# Reading the interface between a minibinder and an AraC-type domain

Target, an AraC-type arabinose-binding/dimerisation domain-containing protein from Chromobacterium (possibly a single domain of it): MALILAGQAFDADAFDAPVIGIAADMGVHDSGRHCHQRHQLLFAAAGCITIELADTLCLLPPSRAAWIPAGTAHRALMRGVVAYRSLYFAPELPFPAPPLQVLEVNPLLREVIERMAFWPWMSRPSGSGACWRYSRGIAGG

Starting minibinder, 65 residues: MREREARERFRRLRARLEREARDPVMRKLFDRFMKSVEGEEGEREIEMALSDFLIEALQYILEKR

Structure prediction before any mutation:
Amino acid sequence: MALILAGQAFDADAFDAPVIGIAADMGVHDSGRHCHQRHQLLFAAAGCITIELADTLCLLPPSRAAWIPAGTAHRALMRGVVAYRSLYFAPELPFPAPPLQVLEVNPLLREVIERMAFWPWMSRPSGSGACWRYSRGIAGG
Amino acid sequence: MREREARERFRRLRARLEREARDPVMRKLFDRFMKSVEGEEGEREIEMALSDFLIEALQYILEKR
Repeated sequence: MALILAGQAFDADAFDAPVIGIAADMGVHDSGRHCHQRHQLLFAAAGCITIELADTLCLLPPSRAAWIPAGTAHRALMRGVVAYRSLYFAPELPFPAPPLQVLEVNPLLREVIERMAFWPWMSRPSGSGACWRYSRGIAGG
Repeated sequence: MREREARERFRRLRARLEREARDPVMRKLFDRFMKSVEGEEGEREIEMALSDFLIEALQYILEKR
């Protein structure tokens, strides 16, 4: 199930698929500063996400997504209701290696992100992912 | 839910691209995706094809930066 509940444990690095998506309806949420091995495309279909990097803040209104390369430390803040969408890409995929960057989300990309974020996983995350500690549960949902 | 929702989103994607495909590279990538799912009814096969399309589209977008 790619739609997850607030507070549901999720470890993007526990999956074998080339691309994994999640969708969630978030209220006030703070991911905490973290990183993961997969590249991430982070998008809000509604609402606004603030991404905190080392010394910079990036705002993501619904027209923009953040490309977060593998291993990049970041923190996502949501101060209101957000239709959260994230896609996680296997680190061995041959993407260019830029730093984190913000992309315009054209209508084609938006439809693809929505489809992949809601697509049910083949049900077997490797349940033994030890990295779940930085994805602590969220009150409310 | 899965197959029906997948077909509806697929239909939306096709209509959107036909209206907004101005980039020849993106059009070529989408046409390849459409050909790869022609006649496919399996949800997993469609998902794999969509993943391949997304990966290629992002590679292109990120390289042009």

The target site is largely hydrophobic. Its helices contribute P107, L108, V112 and M116, along with charged E111 and R115. Its strands supply V19, L41, W67, F89, Q101 and L103, and its loops add L93 to P96 and W119. Binder helix 1 lies against the helical part, while helix 3 runs across the site from target W119 to Q101.

Every structure here is a model, and every verdict on binding is a prediction computed from the modeled interface, not a measurement. Each variant is made from, and compared with, the best design so far, called the template.

## The hydrophobic center and its rim

Binder L13 and F53 both rest on target L108, and F53 also meets V112. What follows from L13F + F53R?

Prediction: Computed binding goes down sharply. The variant cannot be placed reliably, so its contacts are unknown. A charge against hydrophobic side chains is a plausible cost, although the larger ring at position 13 may contribute.

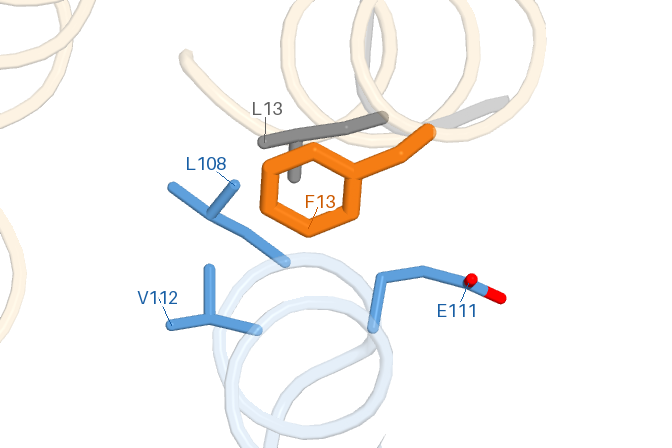
L13F laid onto the template's pose near target L108, E111 and V112, with the old side chain gray, the new one orange and target residues blue. The close-ups each come from a single predicted structure, whose polar contacts are dashed; the text follows the consensus of the predictions, so the two can differ.

Binder L54 sits against target F89 and V112, and binder E63 against target P96. How does L54Y + E63M fare?

Prediction: The pair is disfavored by the calculation, and no dependable binding geometry emerges. Tyrosine may be too large or too polar for the leucine's place, but its effect cannot be separated from that of E63M.

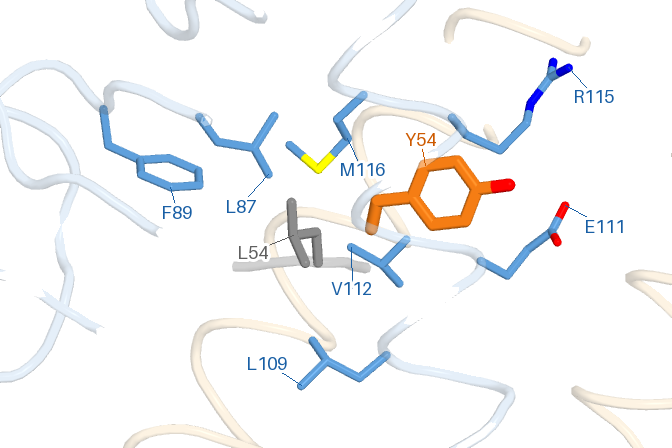
L54Y among target L87, F89, V112 and M116.

Near the end of helix 3, binder L62 touches target W67, P96, Q101 and L103. What does L62Y do alone?

Prediction: It is predicted to weaken binding, and the starting design remains the template. The binder's position becomes uncertain. With the neighboring side chains as they stand, a rigid ring perhaps fits less well than leucine.

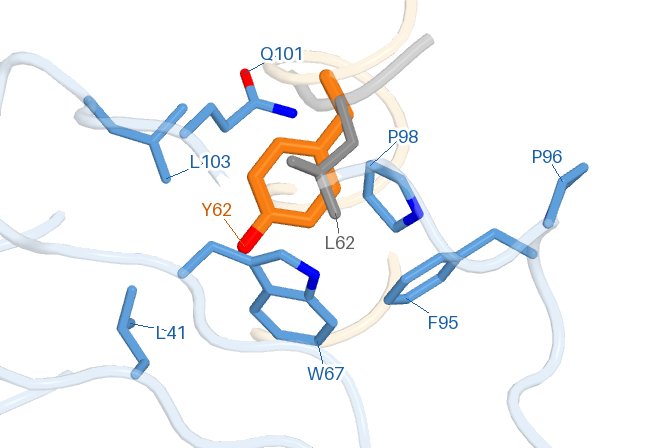
L62Y beside target W67, P96, Q101 and L103.

Binder R9 lies against target R115, and binder E47 against target W119. What happens when R9Y + E47H exchanges both charged side chains for rings?

Prediction: Predicted affinity is higher, and this variant becomes the template. Y9 stays on target R115, while H47 reaches M116, W119 and M122. Binder M1 also gains target R115 and W119, and binder F30 gains L108. Relief of repulsion between arginines and broader packing by histidine are both plausible causes.

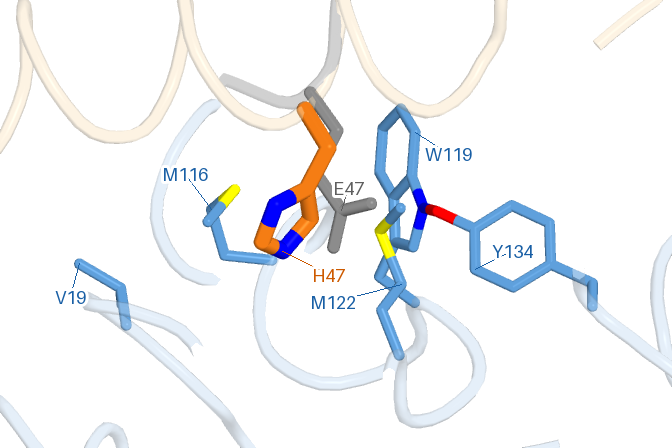
E47H near target M116, W119 and M122, with the old binder laid onto the new pose.

## Helix 3 and the target's strands

Binder S51 touches target V19, while binder Q59 meets target F95 and hydrogen bonds to the P94 backbone. Where does S51L + Q59R lead?

Prediction: Computed binding hardly moves, so the template stays. L51 adds target F89 and M116. R59 keeps the hydrogen bond and trades F95 for P96, but approaches the like charge of target R136. Contacts around target W119 also shift, and gains and losses may cancel.

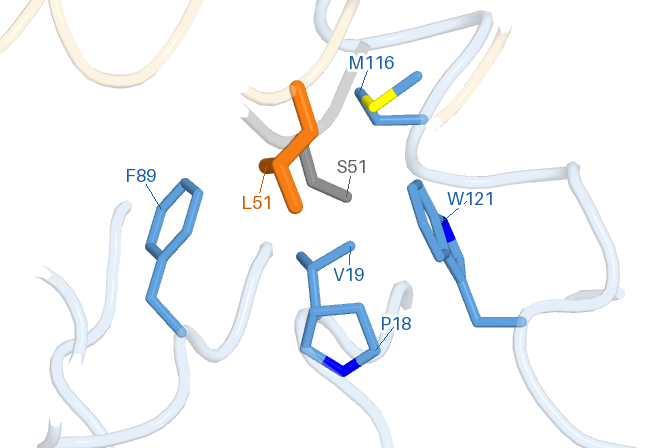
S51L with target V19, F89 and M116.

Return to binder L54, on target F89 and V112, and binder L62, among target W67, P96, Q101 and L103. What of L54Q + L62Y?

Prediction: The combination is computed to be very unfavorable, with no trustworthy placement. L62Y alone costs less on the earlier template, which suggests that a polar amide at position 54 adds its own penalty on this hydrophobic surface.

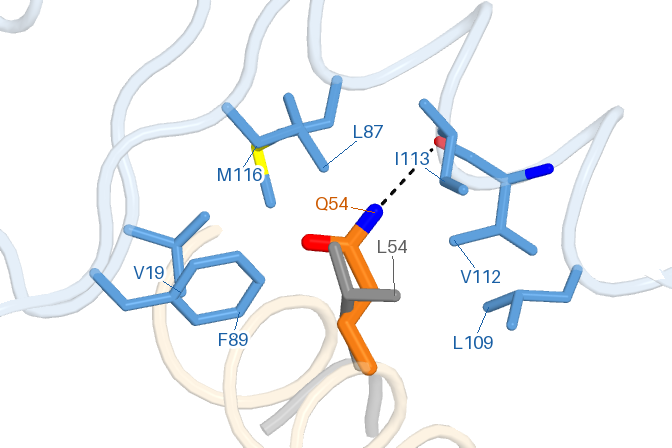
L54Q facing target L87, F89, L109 and V112.

And if binder S51, the neighbor of target V19, grows but stays polar, as in S51N?

Prediction: Predicted affinity is about the same, and the mutation is not kept. N51 adds target M116, and binder H47 hydrogen bonds to target W119, which loses binder M1 and I46. Position 51 appears to accept varied chemistry.

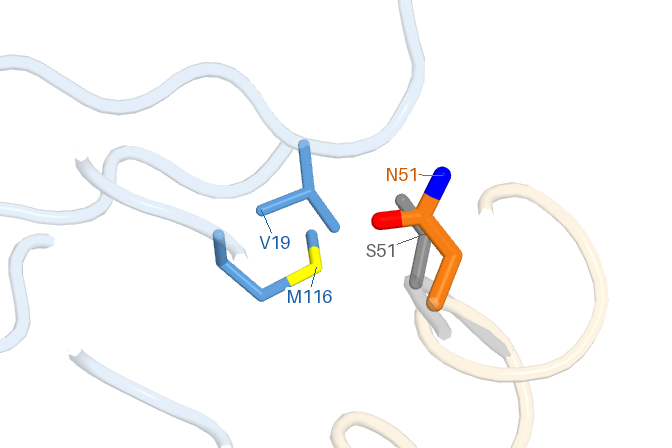
S51N next to target V19 and M116.

Binder L58 contacts target L41 and F89, one turn from binder L62 and its patch around target W67. How does L58M + L62Y compare?

Prediction: The calculation has no real preference, and the template stands. M58 keeps its partners and adds target W67 and F95, while Y62 loses L103. Flexible methionine may help accommodate the tyrosine, although the template has changed since L62Y was tried alone.

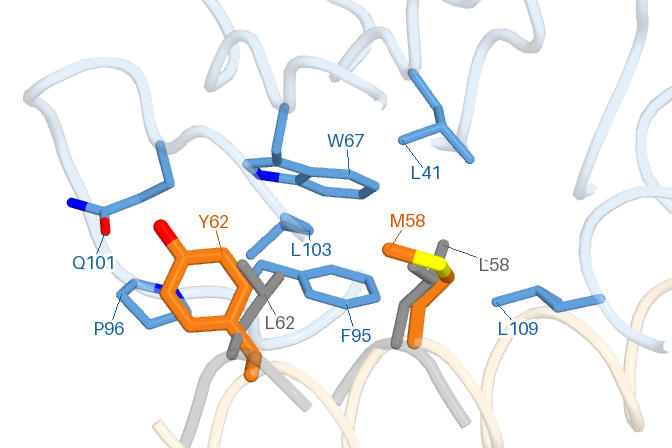
L58M + L62Y amid target L41, W67, F95, P96 and Q101.

## The binder's ends and the target's helices

Binder M1 leans on target R115 and W119, and binder R65 on target Q101. Does M1L + R65F change the picture?

Prediction: Computed binding is essentially level, and neither mutation is carried forward. L1 only grazes its partners, while F65 meets target L103 as well as Q101. The changes may offset each other, or both may matter little.

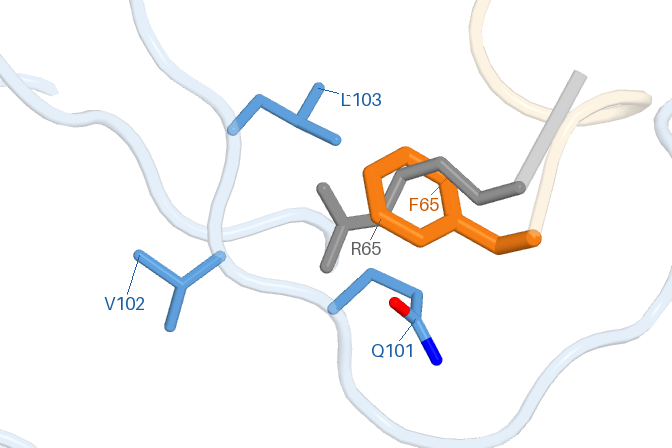
R65F alongside target Q101, V102 and L103.

Binder L13 now touches target L108 and E111, and binder L54 still covers target F89 and V112. What comes of L13E + L54R?

Prediction: Predicted affinity is far lower, and the model finds no convincing arrangement. Either charge could be responsible: glutamate would sit near acidic target E111, and arginine would have to shed water to occupy a hydrophobic site.

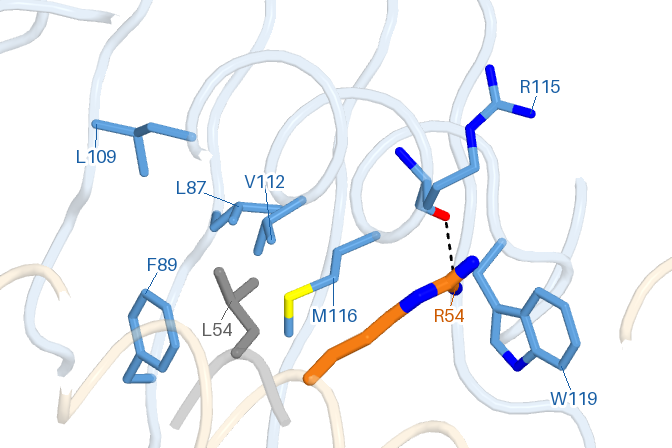
L54R near target F89, V112, R115 and M116.

Binder R16 forms a salt bridge with target E111, and binder R65 rests against target Q101. What is the effect of R16L + R65N?

Prediction: The pair is predicted to strengthen binding greatly and becomes the template. L16 gives up the salt bridge but lies across target P107, L108 and E111, while N65 hydrogen bonds to Q101. Binder L13 also gains target V112. Covering hydrophobic surface may be worth more than the ion pair, though neither mutation is tested alone.

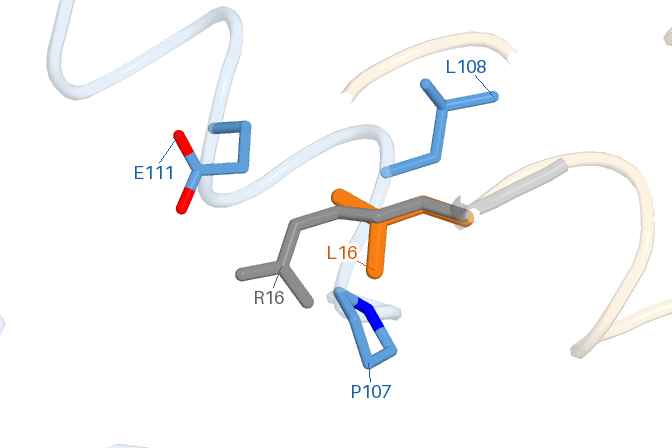
R16L with target P107, L108 and E111.

Binder E43 touches and hydrogen bonds to target W119, while binder I55 sits among target V19, F89, L93 and F95. How is E43W + I55L received?

Prediction: It is strongly disfavored by the calculation. L55 keeps the same partners. W43 meets target R115 and W119 without the hydrogen bond, and binder M1 loses both residues. Tryptophan may displace M1, or leucine's different branching may fit poorly; the contacts do not settle which.

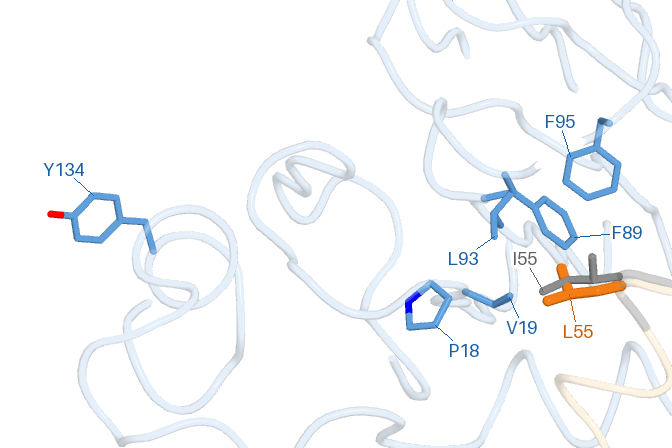
I55L among target V19, F89, L93 and F95.

Binder A57 only brushes target L109. What does a longer side chain, A57M, bring?

Prediction: Computed binding goes up, making this the new template. M57 reaches target L108 and V112. Elsewhere, binder R12 gains contact with target E111, and binder L50 with V112 and R115. This single mutation earns the credit, probably by filling hydrophobic space that alanine leaves open.

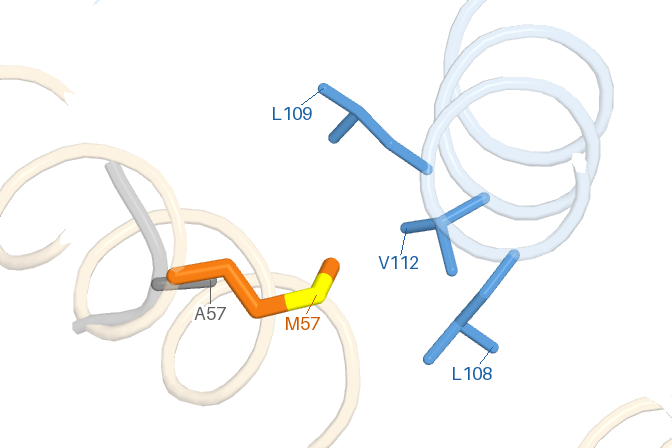
A57M beside target L108, L109 and V112.

Binder M1 contacts target R115 and W119. Binder Y9 now lies on target E111 and R115 and hydrogen bonds to the E111 backbone. What about M1I + Y9N?

Prediction: These mutations are predicted to weaken binding severely. I1 has no stable contact, and N9 hydrogen bonds to target R115 but leaves E111. Losing the tyrosine's reach is a likely cost, since the variant containing M1L is tolerated, but M1I cannot be excluded.

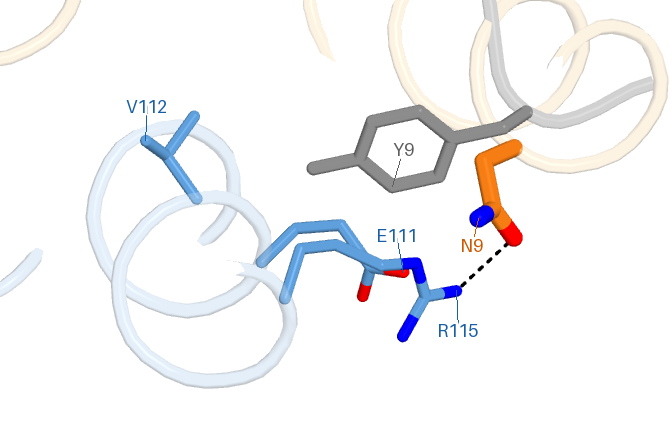
Y9N near target E111, V112 and R115.

## The target's flanking loops

Binder E20 touches target P107 and hydrogen bonds to N106, as binder E43 does to target W119. How does E20R + E43D turn out?

Prediction: Predicted affinity is little changed, and the template is retained. R20 keeps the bond to target N106 but leaves P107, and the shorter D43 scarcely reaches W119. The sign of the charge at position 20 seems to matter little.

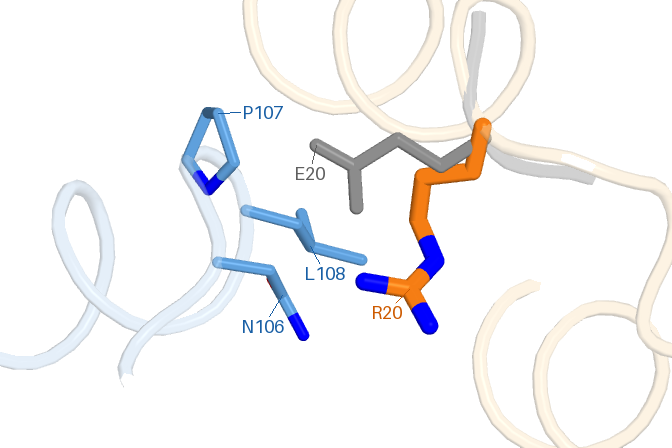
E20R by target N106, P107 and L108.

What does E43D do alone, given binder E43's hydrogen bond to target W119?

Prediction: It is computed to be roughly neutral and is not adopted. D43 loses the bond and most of the contact, and binder L50 slips off target V112 and R115. That hydrogen bond appears to contribute little, perhaps because water can replace it.

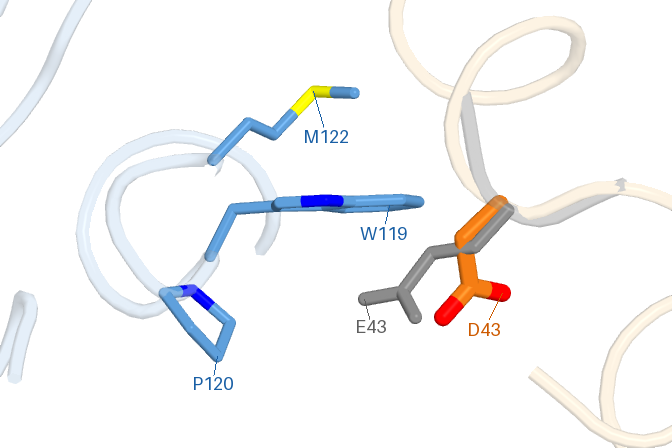
E43D with target W119, P120 and M122.

Take binder E20, on target N106 and P107, with binder I55, on target V19, F89, L93 and F95. What results from E20R + I55T?

Prediction: Computed binding holds about steady, and the template is unchanged. R20 touches target N106 without a hydrogen bond, and T55 keeps only F95. The contacts do not explain why so much lost packing costs so little, though threonine does share isoleucine's branching near the backbone.

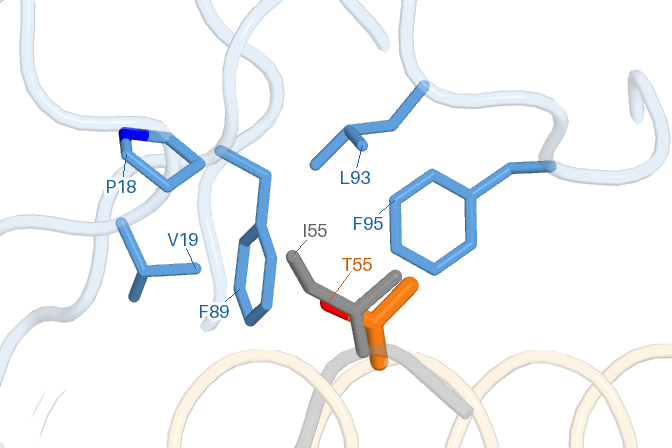
I55T near target V19, F89, L93 and F95.

## The interface as a whole

The best design carries R9Y + R16L + E47H + A57M + R65N. Its interface is modeled with confidence, and its predicted affinity is far higher than the starting design's.

Final sequence: MREREAREYFRRLRALLEREARDPVMRKLFDRFMKSVEGEEGEREIHMALSDFLIEMLQYILEKN

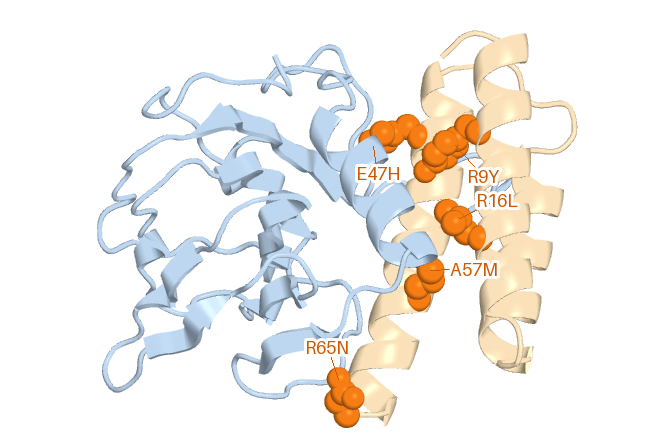
The final complex, with the target pale blue, the binder pale orange and side chains that differ from the start as orange spheres.

What, then, does this target want? The predictions favor hydrophobic cover over target P107, L108, V112 and F89, supplied by binder L13, L16, F53, L54 and M57. Methionine at 57 has the cleanest evidence. Near target W67 they favor leucine at binder position 62, with tyrosine breaking even only alongside M58.

Around that center, they favor binder Y9 against target E111 and R115, H47 against target M116 and W119, and N65 hydrogen bonded to target Q101. Each of these, like L16, is supported as half of a pair. Binder positions 20 and 51 look permissive, and aspartate at 43 or threonine at 55 is tolerated in the variants tried.

The calculations disfavor variants that put a charge at binder position 13, 53 or 54, or a polar or bulky residue at 54. They also argue against M1I + Y9N and E43W + I55L. Overall, they favor keeping the central leucines and extending nonpolar packing from them toward target L108 and V112.